# Reshaping a nanobody against a DUF4019 protein

The target is a DUF4019 domain-containing protein from Undibacterium, possibly one domain of it. The binding site spans helices, strands and neighbouring loops.

Target sequence: MKLLAIFTLIAGMFTHLLANAGETGTAGQIPQAQAIASQWLALLDKDQFTESWKQSATLLQQSVPQHQWQEAMNNIRTSLGTVMSRQLKSAEARSSLPGAPDGEYVVIQYETRYTNKAAAIETITPMKEKDGTWHVAGYYIR

Starting nanobody (VHH): QVQLQESGGGLVQPGGSLRLSCAASGTSSLGNDVGWYRQAPGKERELVASITLGWPTKYAESVEGRFTISRDNVKNTLYLQMNSLKPEDTAMYYCRDEFYDSWGQGTQVTVSS

Predicted starting complex, target first:
């Protein structure tokens, strides 16, 4: 007679697993874009500035020469010091951004602490390129 | 830190041109997110144009096609070329570095006949 109570708890667990199916639609591209942004930020954190340009979207590469990007990022990251913490603040899908072509973008913001700047906001903007892949198209810190 | 010094303002007739300069000094180069703001008497300070490295240049709608922002990394200087000036362009113009949270002291532009 106590075996029936265990079966009821197992059935409840299956119901919770099925409840997650609704996340694959509207949110499906934001997690993918966040993963790309996180991988790309790791390049900056390791001082791999040339590689961050090479792995960026065509939009970024066309807006700034590789060497100018490397110099600017090196100067910024030297001034900031090392990353102490980074926490996601927001991620928002956008089809239109000021000064950029219409497309598929995710604007991602992190609250980031550096050894030399206690309260920074990093904004990373992956875009979906023509081949369906996501690459970072924009980055700035305030 | 970066210190910002604007120059090139002045009195000009409608339809005229001015070129503003913002020289950065101190121990740092200009950051990756820089721009020009303006404030007319009795109005809020507004963005005129900005450069974020790796991103397309942004302009306020009221100045697009007439103003051009640029930067010279060798001279560590930000520029604003202002053409076809109108009386409504009269304002104090400020240089801004978003990364260093720095403002210049401003340069006055006055467009009047």
């Amino acid at each position: 007679m106590k075996l029936l109570a265990i079966f009821t708890l197992i059935a409840g667990m299956f119901t919770h697993l099925l409840a997650n199916a609704g996340e694959t639609g509207t949110a499906g591209q934001i997690p993918q874009a966040q993963a790309i942004a996180s991988q790309w930020l790791a390049l900056l954190d390791k001082d791999q500035f040339t590689e961050s340009w090479k792995q960026s979207a065509t939009l970024l590469q066309q807006s700034v020469p590789q060497h100018q990007w490397q110099e600017a990022m090196n100067n910024i990251r030297t001034s900031l010091g090392t990353v102490m913490s980074r926490q996601l603040k927001s991620a928002e899908a956008r089809s239109s951004l000021p000064g950029a072509p219409d497309g598929e973008y995710v604007v991602i913001q992190y609250e980031t602490r550096y050894t030399n700047k206690a309260a920074a906001i990093e904004t990373i903007t992956p875009m979906k390129e023509k081949d369906g892949t996501w690459h970072v198209a924009g980055y700035y810190i305030r | 830190q970066v210190q910002l010094q604007e120059s090139g303002g002045g009195l000009v007739q409608p339809g005229g041109s001015l070129r503003l300069s913002c020289a950065a000094s101190g121990t740092s180069s200009l950051g990756n997110d820089v721009g020009w703001y303006r404030q007319a008497p009795g109005k809020e300070r507004e963005l005129v144009a900005s450069i974020t490295l790796g991103w397309p240049t942004k302009y306020a709608e009221s100045v697009e096609g007439r103003f051009t922002i640029s930067r010279d990394n060798v001279k560590n200087t930000l520029y604003l070329q202002m053409n076809s000036l109108k009386p409504e362009d009269t304002a104090m113009y400020y240089c801004r570095d978003e990364f260093y949270d720095s403002w210049g002291q401003g340069t006055q532009v006055t467009v009047s006949s």

Every structure and outcome here is computed, and none is backed by experiment. Numbering runs sequentially along each chain rather than following an antibody scheme. Replacements are always in the nanobody, and each variant is built on, and compared with, the best design so far.

## S29Q+G54A+F99K

Does S29Q+G54A+F99K tend to improve or spoil binding?

Prediction: It spoils it badly, leaving no reliable pose. S29 in CDR1 and G54 in CDR2 only graze the target, but F99 in CDR3 rests on the target's I76, S79, L80 and I141. Lysine plausibly suits that greasy patch poorly, though any of the replacements could contribute.

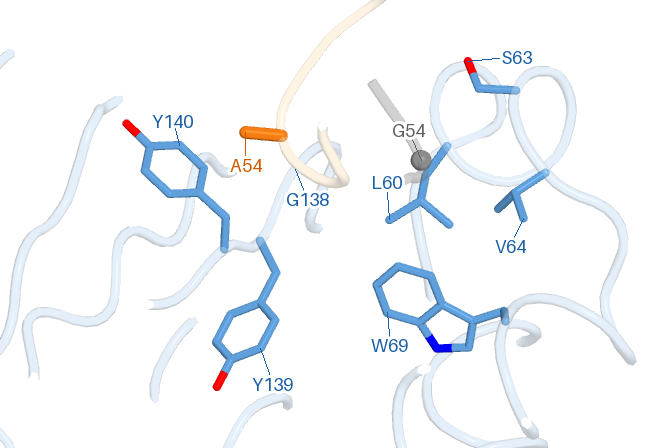
G54A laid onto the earlier pose near target S63, V64 and W69, with the old side chain gray, the new one orange and target residues blue. Only one of the repeated predictions is pictured each time, with dashes for its possible hydrogen bonds; only those that persist from model to model count as bonds in the text.

## G54F+P56F

Should G54F+P56F be considered a downgrade?

Prediction: Yes, and the pose becomes uncertain. In CDR2, G54 lies near the target's S63, V64 and W69, while P56 sits against its L59, G99 and A100. Two large rings may crowd this loop or distort its turn.

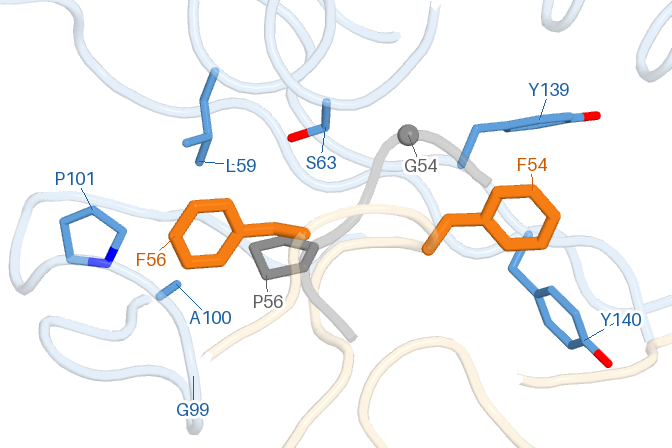
G54F+P56F with target L59, S63, G99 and A100.

## L53F+G54A

How does L53F+G54A affect binding?

Prediction: Unfavourably, with no dependable placement. Beforehand, L53 and G54 both skim the surface around the target's W69. Light contact need not mean spare room, and enlarging either residue could disturb the fit.

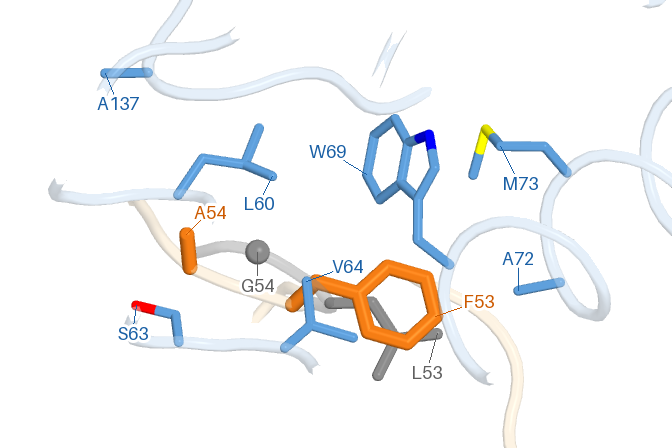
L53F+G54A with target V64, W69 and A72.

## D33E+K58E

Is D33E+K58E likely to help or harm binding?

Prediction: It helps. D33 in CDR1 hardly reaches the target's Y140 and R142, whereas the longer glutamate lies against Y140 and forms a salt bridge with R142. Position 58 in CDR2 touches the target's P98 before and after. The extra reach is a plausible explanation, although the charge reversal may also matter. Both replacements carry forward.

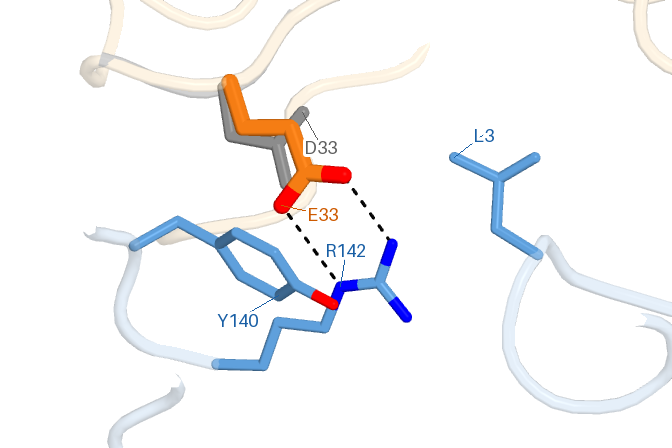
D33E with target Y140 and R142.

## E33L

Is E33L a step down from the best design so far?

Prediction: Yes, a step down. Leucine still touches the target's Y140 and R142 but cannot form the salt bridge. The pose shifts: L53 gains the target's W69 and W55 hydrogen-bonds to its G99 backbone, while P56 loses its L59 and G99. In this setting, the gains apparently fall short of the losses, so E33 stays.

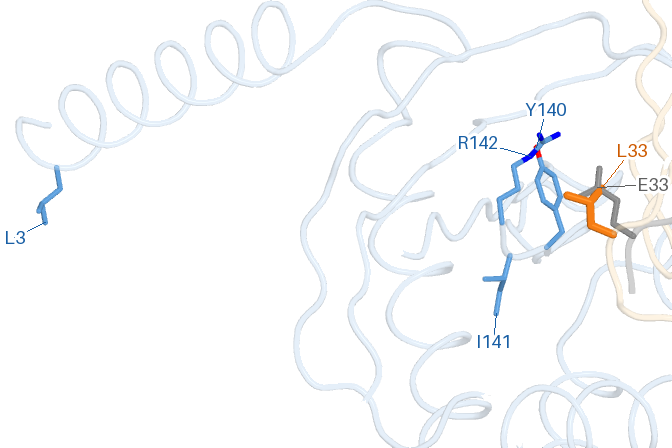
E33L with target Y140, I141 and R142.

## F99L

What is the effect of F99L on binding?

Prediction: Favourable. Leucine keeps the target's L80 and I141, gives up its I76, and adds both packing and a backbone hydrogen bond with its K117. Elsewhere, L53 gains the target's A72, while N32, W55 and E58 lose some contact. A smaller hydrophobic residue may let CDR3 settle closer to K117. L99 is kept.

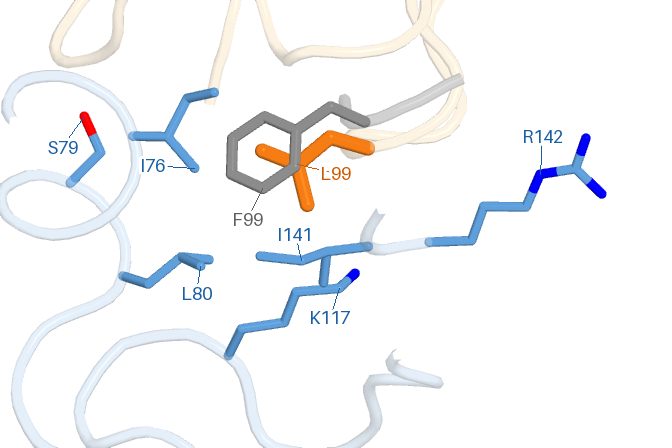
F99L with target I76, L80, K117 and I141.

## T52V

Does T52V strengthen or weaken binding?

Prediction: It seems to do neither. Threonine and valine have similar branched shapes, and both lean on the target's Y140 from CDR2. The hydroxyl appears dispensable, but without a gain T52 remains.

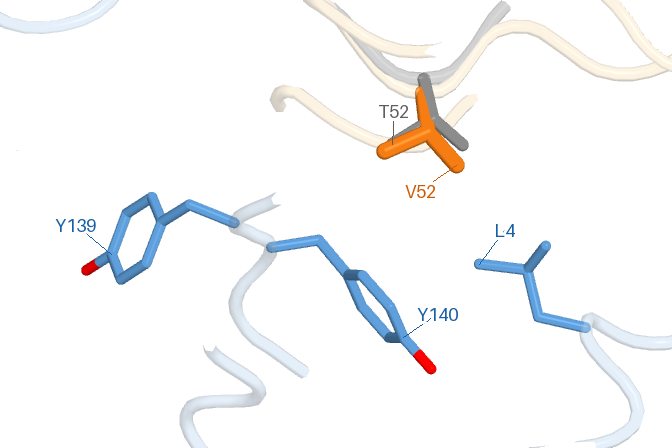
T52V with target Y139 and Y140.

## G31F+T52A+L53P

Would G31F+T52A+L53P count as a downgrade?

Prediction: Yes, a large one, with no trustworthy pose. Beforehand, G31 in CDR1 brushes the target's I76, T52 meets its Y140, and L53 covers its W69 and A72. Alanine shortens a contacting side chain, proline constrains the backbone and phenylalanine adds bulk, but their effects cannot be separated.

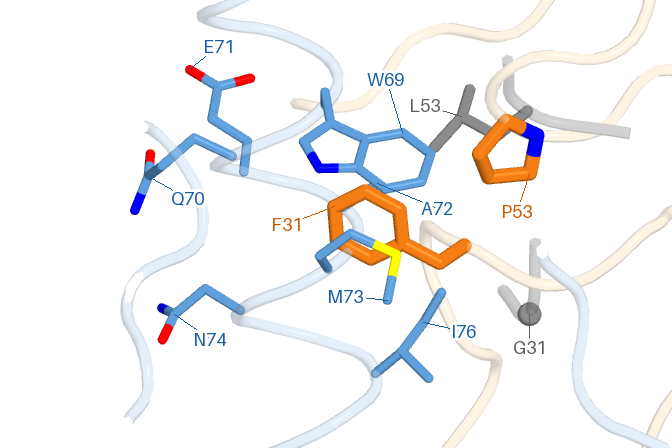
G31F and L53P laid onto the earlier pose near target W69, A72 and I76.

## S28Y+G54P+L99I

How does binding respond to S28Y+G54P+L99I?

Prediction: It suffers severely, and the complex cannot be modelled with confidence. S28 in CDR1 has only glancing contact with the target's S79. Proline may forbid a turn that G54 allows, and isoleucine, branching nearer the backbone, may not reproduce L99's fit against the target's L80, K117 and I141.

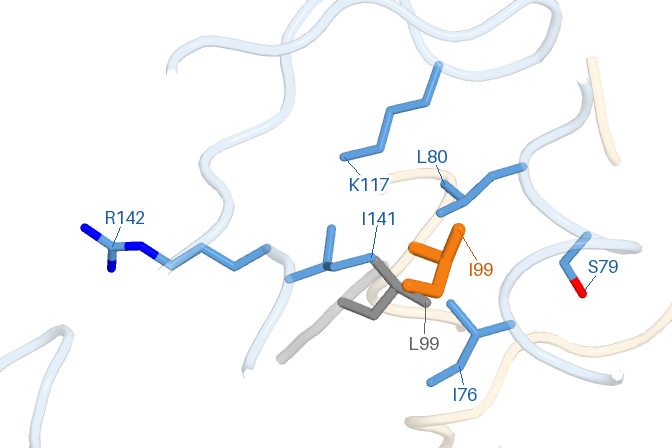
L99I with target L80, K117 and I141.

## S29F+E33L+T52V

Should S29F+E33L+T52V be considered a downgrade from the best design so far?

Prediction: No, an upgrade. F29 has no lasting target contact, L33 trades the salt bridge for packing on the target's Y140 and R142, and V52 stays on Y140. The pose shifts, bringing L30 in CDR1 onto the target's helix at Q68, E71 and A72. N32 loses the target's Y140 and its hydrogen bond to the Y139 backbone, and L53 leaves A72.

Alone, E33L is predicted to hurt, in a design still bearing F99, and T52V to be neutral. The benefit may therefore come from CDR1 reseating in this combination, with no single replacement proven responsible. All three carry forward.

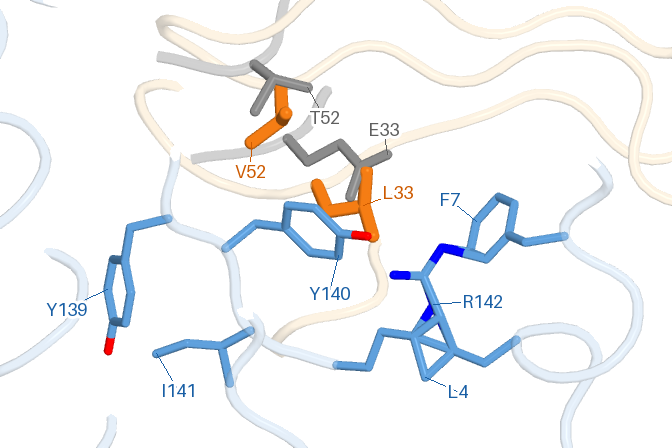
E33L and T52V with target Y139, Y140 and R142.

## L33G+Y100S

Is L33G+Y100S a setback?

Prediction: Yes, a major one, and the nanobody adopts a different pose. L33 lies against the target's Y140 and R142, while Y100 in CDR3 touches and hydrogen-bonds to its S79. Neither smaller residue holds a contact, suggesting that support is lost in two loops at once.

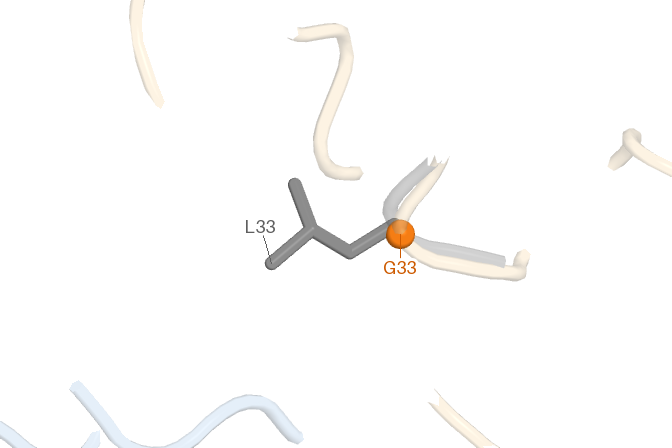
L33G, with the old binder laid onto the new pose and no target residue close enough to draw.

## R96S

What does R96S do to binding?

Prediction: It leaves it essentially unaltered. Neither arginine nor serine at this CDR3 position engages the target consistently, which may explain the tolerance. R96 stays.

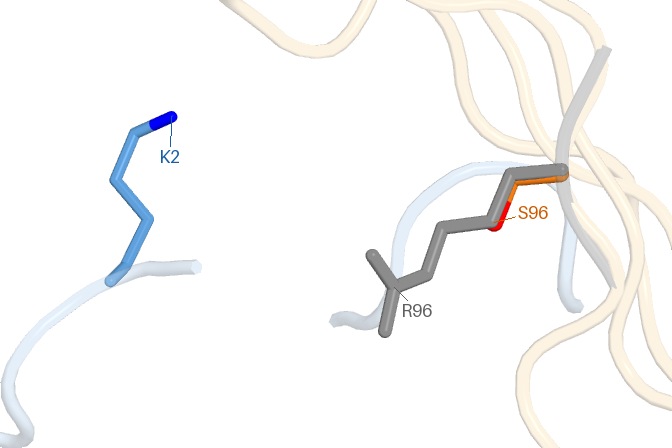
R96S with target K2.

## V52W+P56F+E58W

Does V52W+P56F+E58W aid or hinder binding?

Prediction: It hinders it greatly. W52 extends beyond the target's Y140 to W69, G138 and Y139, hydrogen-bonding to the Y139 backbone. F56 swaps the target's G99 and A100 for L97, and W58 just grazes its P98. As the pose shifts, W55 gains a hydrogen bond to the target's S63, but L33 loses its R142 and L53 its V64 and Q68. The added bulk seems to displace a better arrangement.

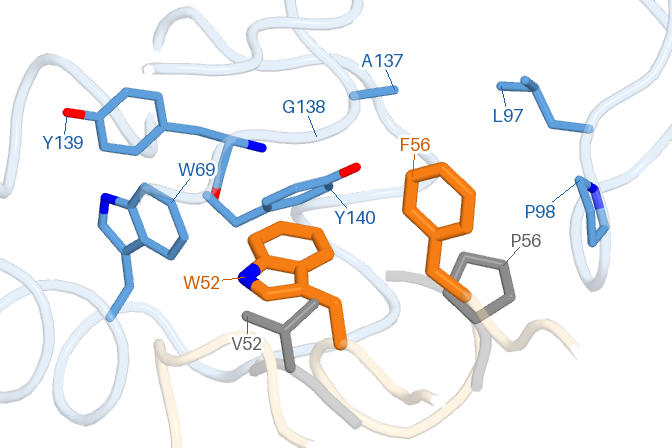
V52W and P56F with target W69, L97, Y139 and Y140.

## N32L

Should N32L be seen as a downgrade?

Prediction: Yes, a steep one, with no credible pose. N32 now only skirts the target's I76, so its contacts do not explain the loss. Asparagine may help shape CDR1 in a way leucine cannot.

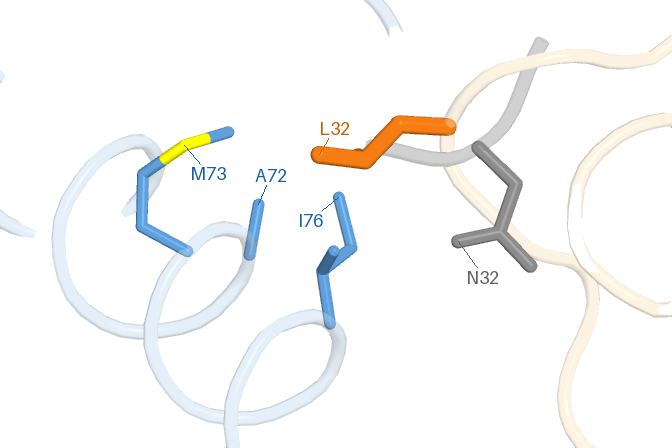
N32L laid onto the earlier pose near target A72, M73 and I76.

## E58Y

How would E58Y alter binding?

Prediction: Hardly at all. In this pose, neither glutamate nor tyrosine keeps hold of the target, so the ring apparently adds nothing. E58 is retained.

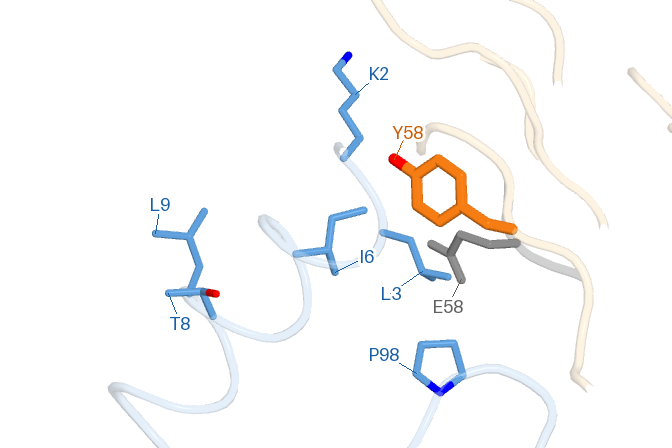
E58Y with target K2, L3 and P98.

## P56G+R96Y

Does P56G+R96Y tend to benefit or damage binding?

Prediction: It damages it heavily. Glycine loses P56's contact with the target's G99 and A100, while position 96 remains unengaged. The pose shifts: F29 reaches the target's N75, and N32 its I76 and Y139 backbone, but L30 leaves the helix. Losing proline's rigidity could be the cause, though tyrosine may also disturb CDR3.

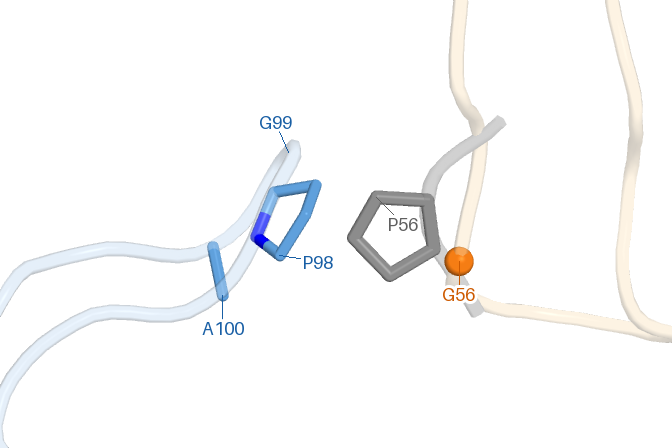
P56G with target P98, G99 and A100.

## What this target wants

The overall best carries S29F+D33L+T52V+K58E+F99L relative to the start. It is predicted to bind far better, with a confidently modelled interface.

Final sequence: QVQLQESGGGLVQPGGSLRLSCAASGTSFLGNLVGWYRQAPGKERELVASIVLGWPTEYAESVEGRFTISRDNVKNTLYLQMNSLKPEDTAMYYCRDELYDSWGQGTQVTVSS

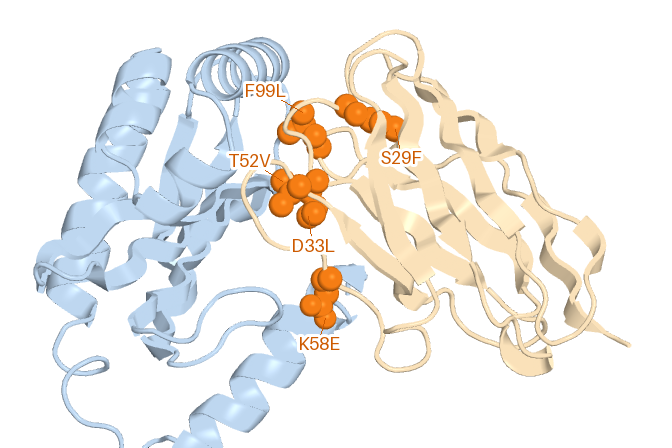
The final complex, with the target pale blue, the binder pale orange and side chains that differ from the start as orange spheres.

The predictions favour mostly medium-sized hydrophobic side chains across all three loops. L30 and L53 cover the target's helical surface around Q68. Position 52 accepts threonine or valine against the target's Y140. Beside its R142, position 33 takes glutamate for a salt bridge, or leucine in the final combination. The large W55 spans the target's L97, T125, A137 and G138, while compact P56 meets its G99 and A100.

In CDR3, the predictions prefer leucine to phenylalanine at 99, against the target's I76, L80 and I141. The backbones of E98 and L99 hydrogen-bond to the target's K117, D101 forms a salt bridge with it, and Y100 hydrogen-bonds to the target's S79. W55, L30, E98 and D101 are never replaced, so their roles rest on modelled contacts alone.

The predictions argue against leucine at 32, crowding CDR2 with aromatic rings, and shrinking 33 and 100 together. They also favour keeping G54 and P56, although both are only ever replaced alongside other residues. E58Y and R96S are tolerated but offer no predicted gain.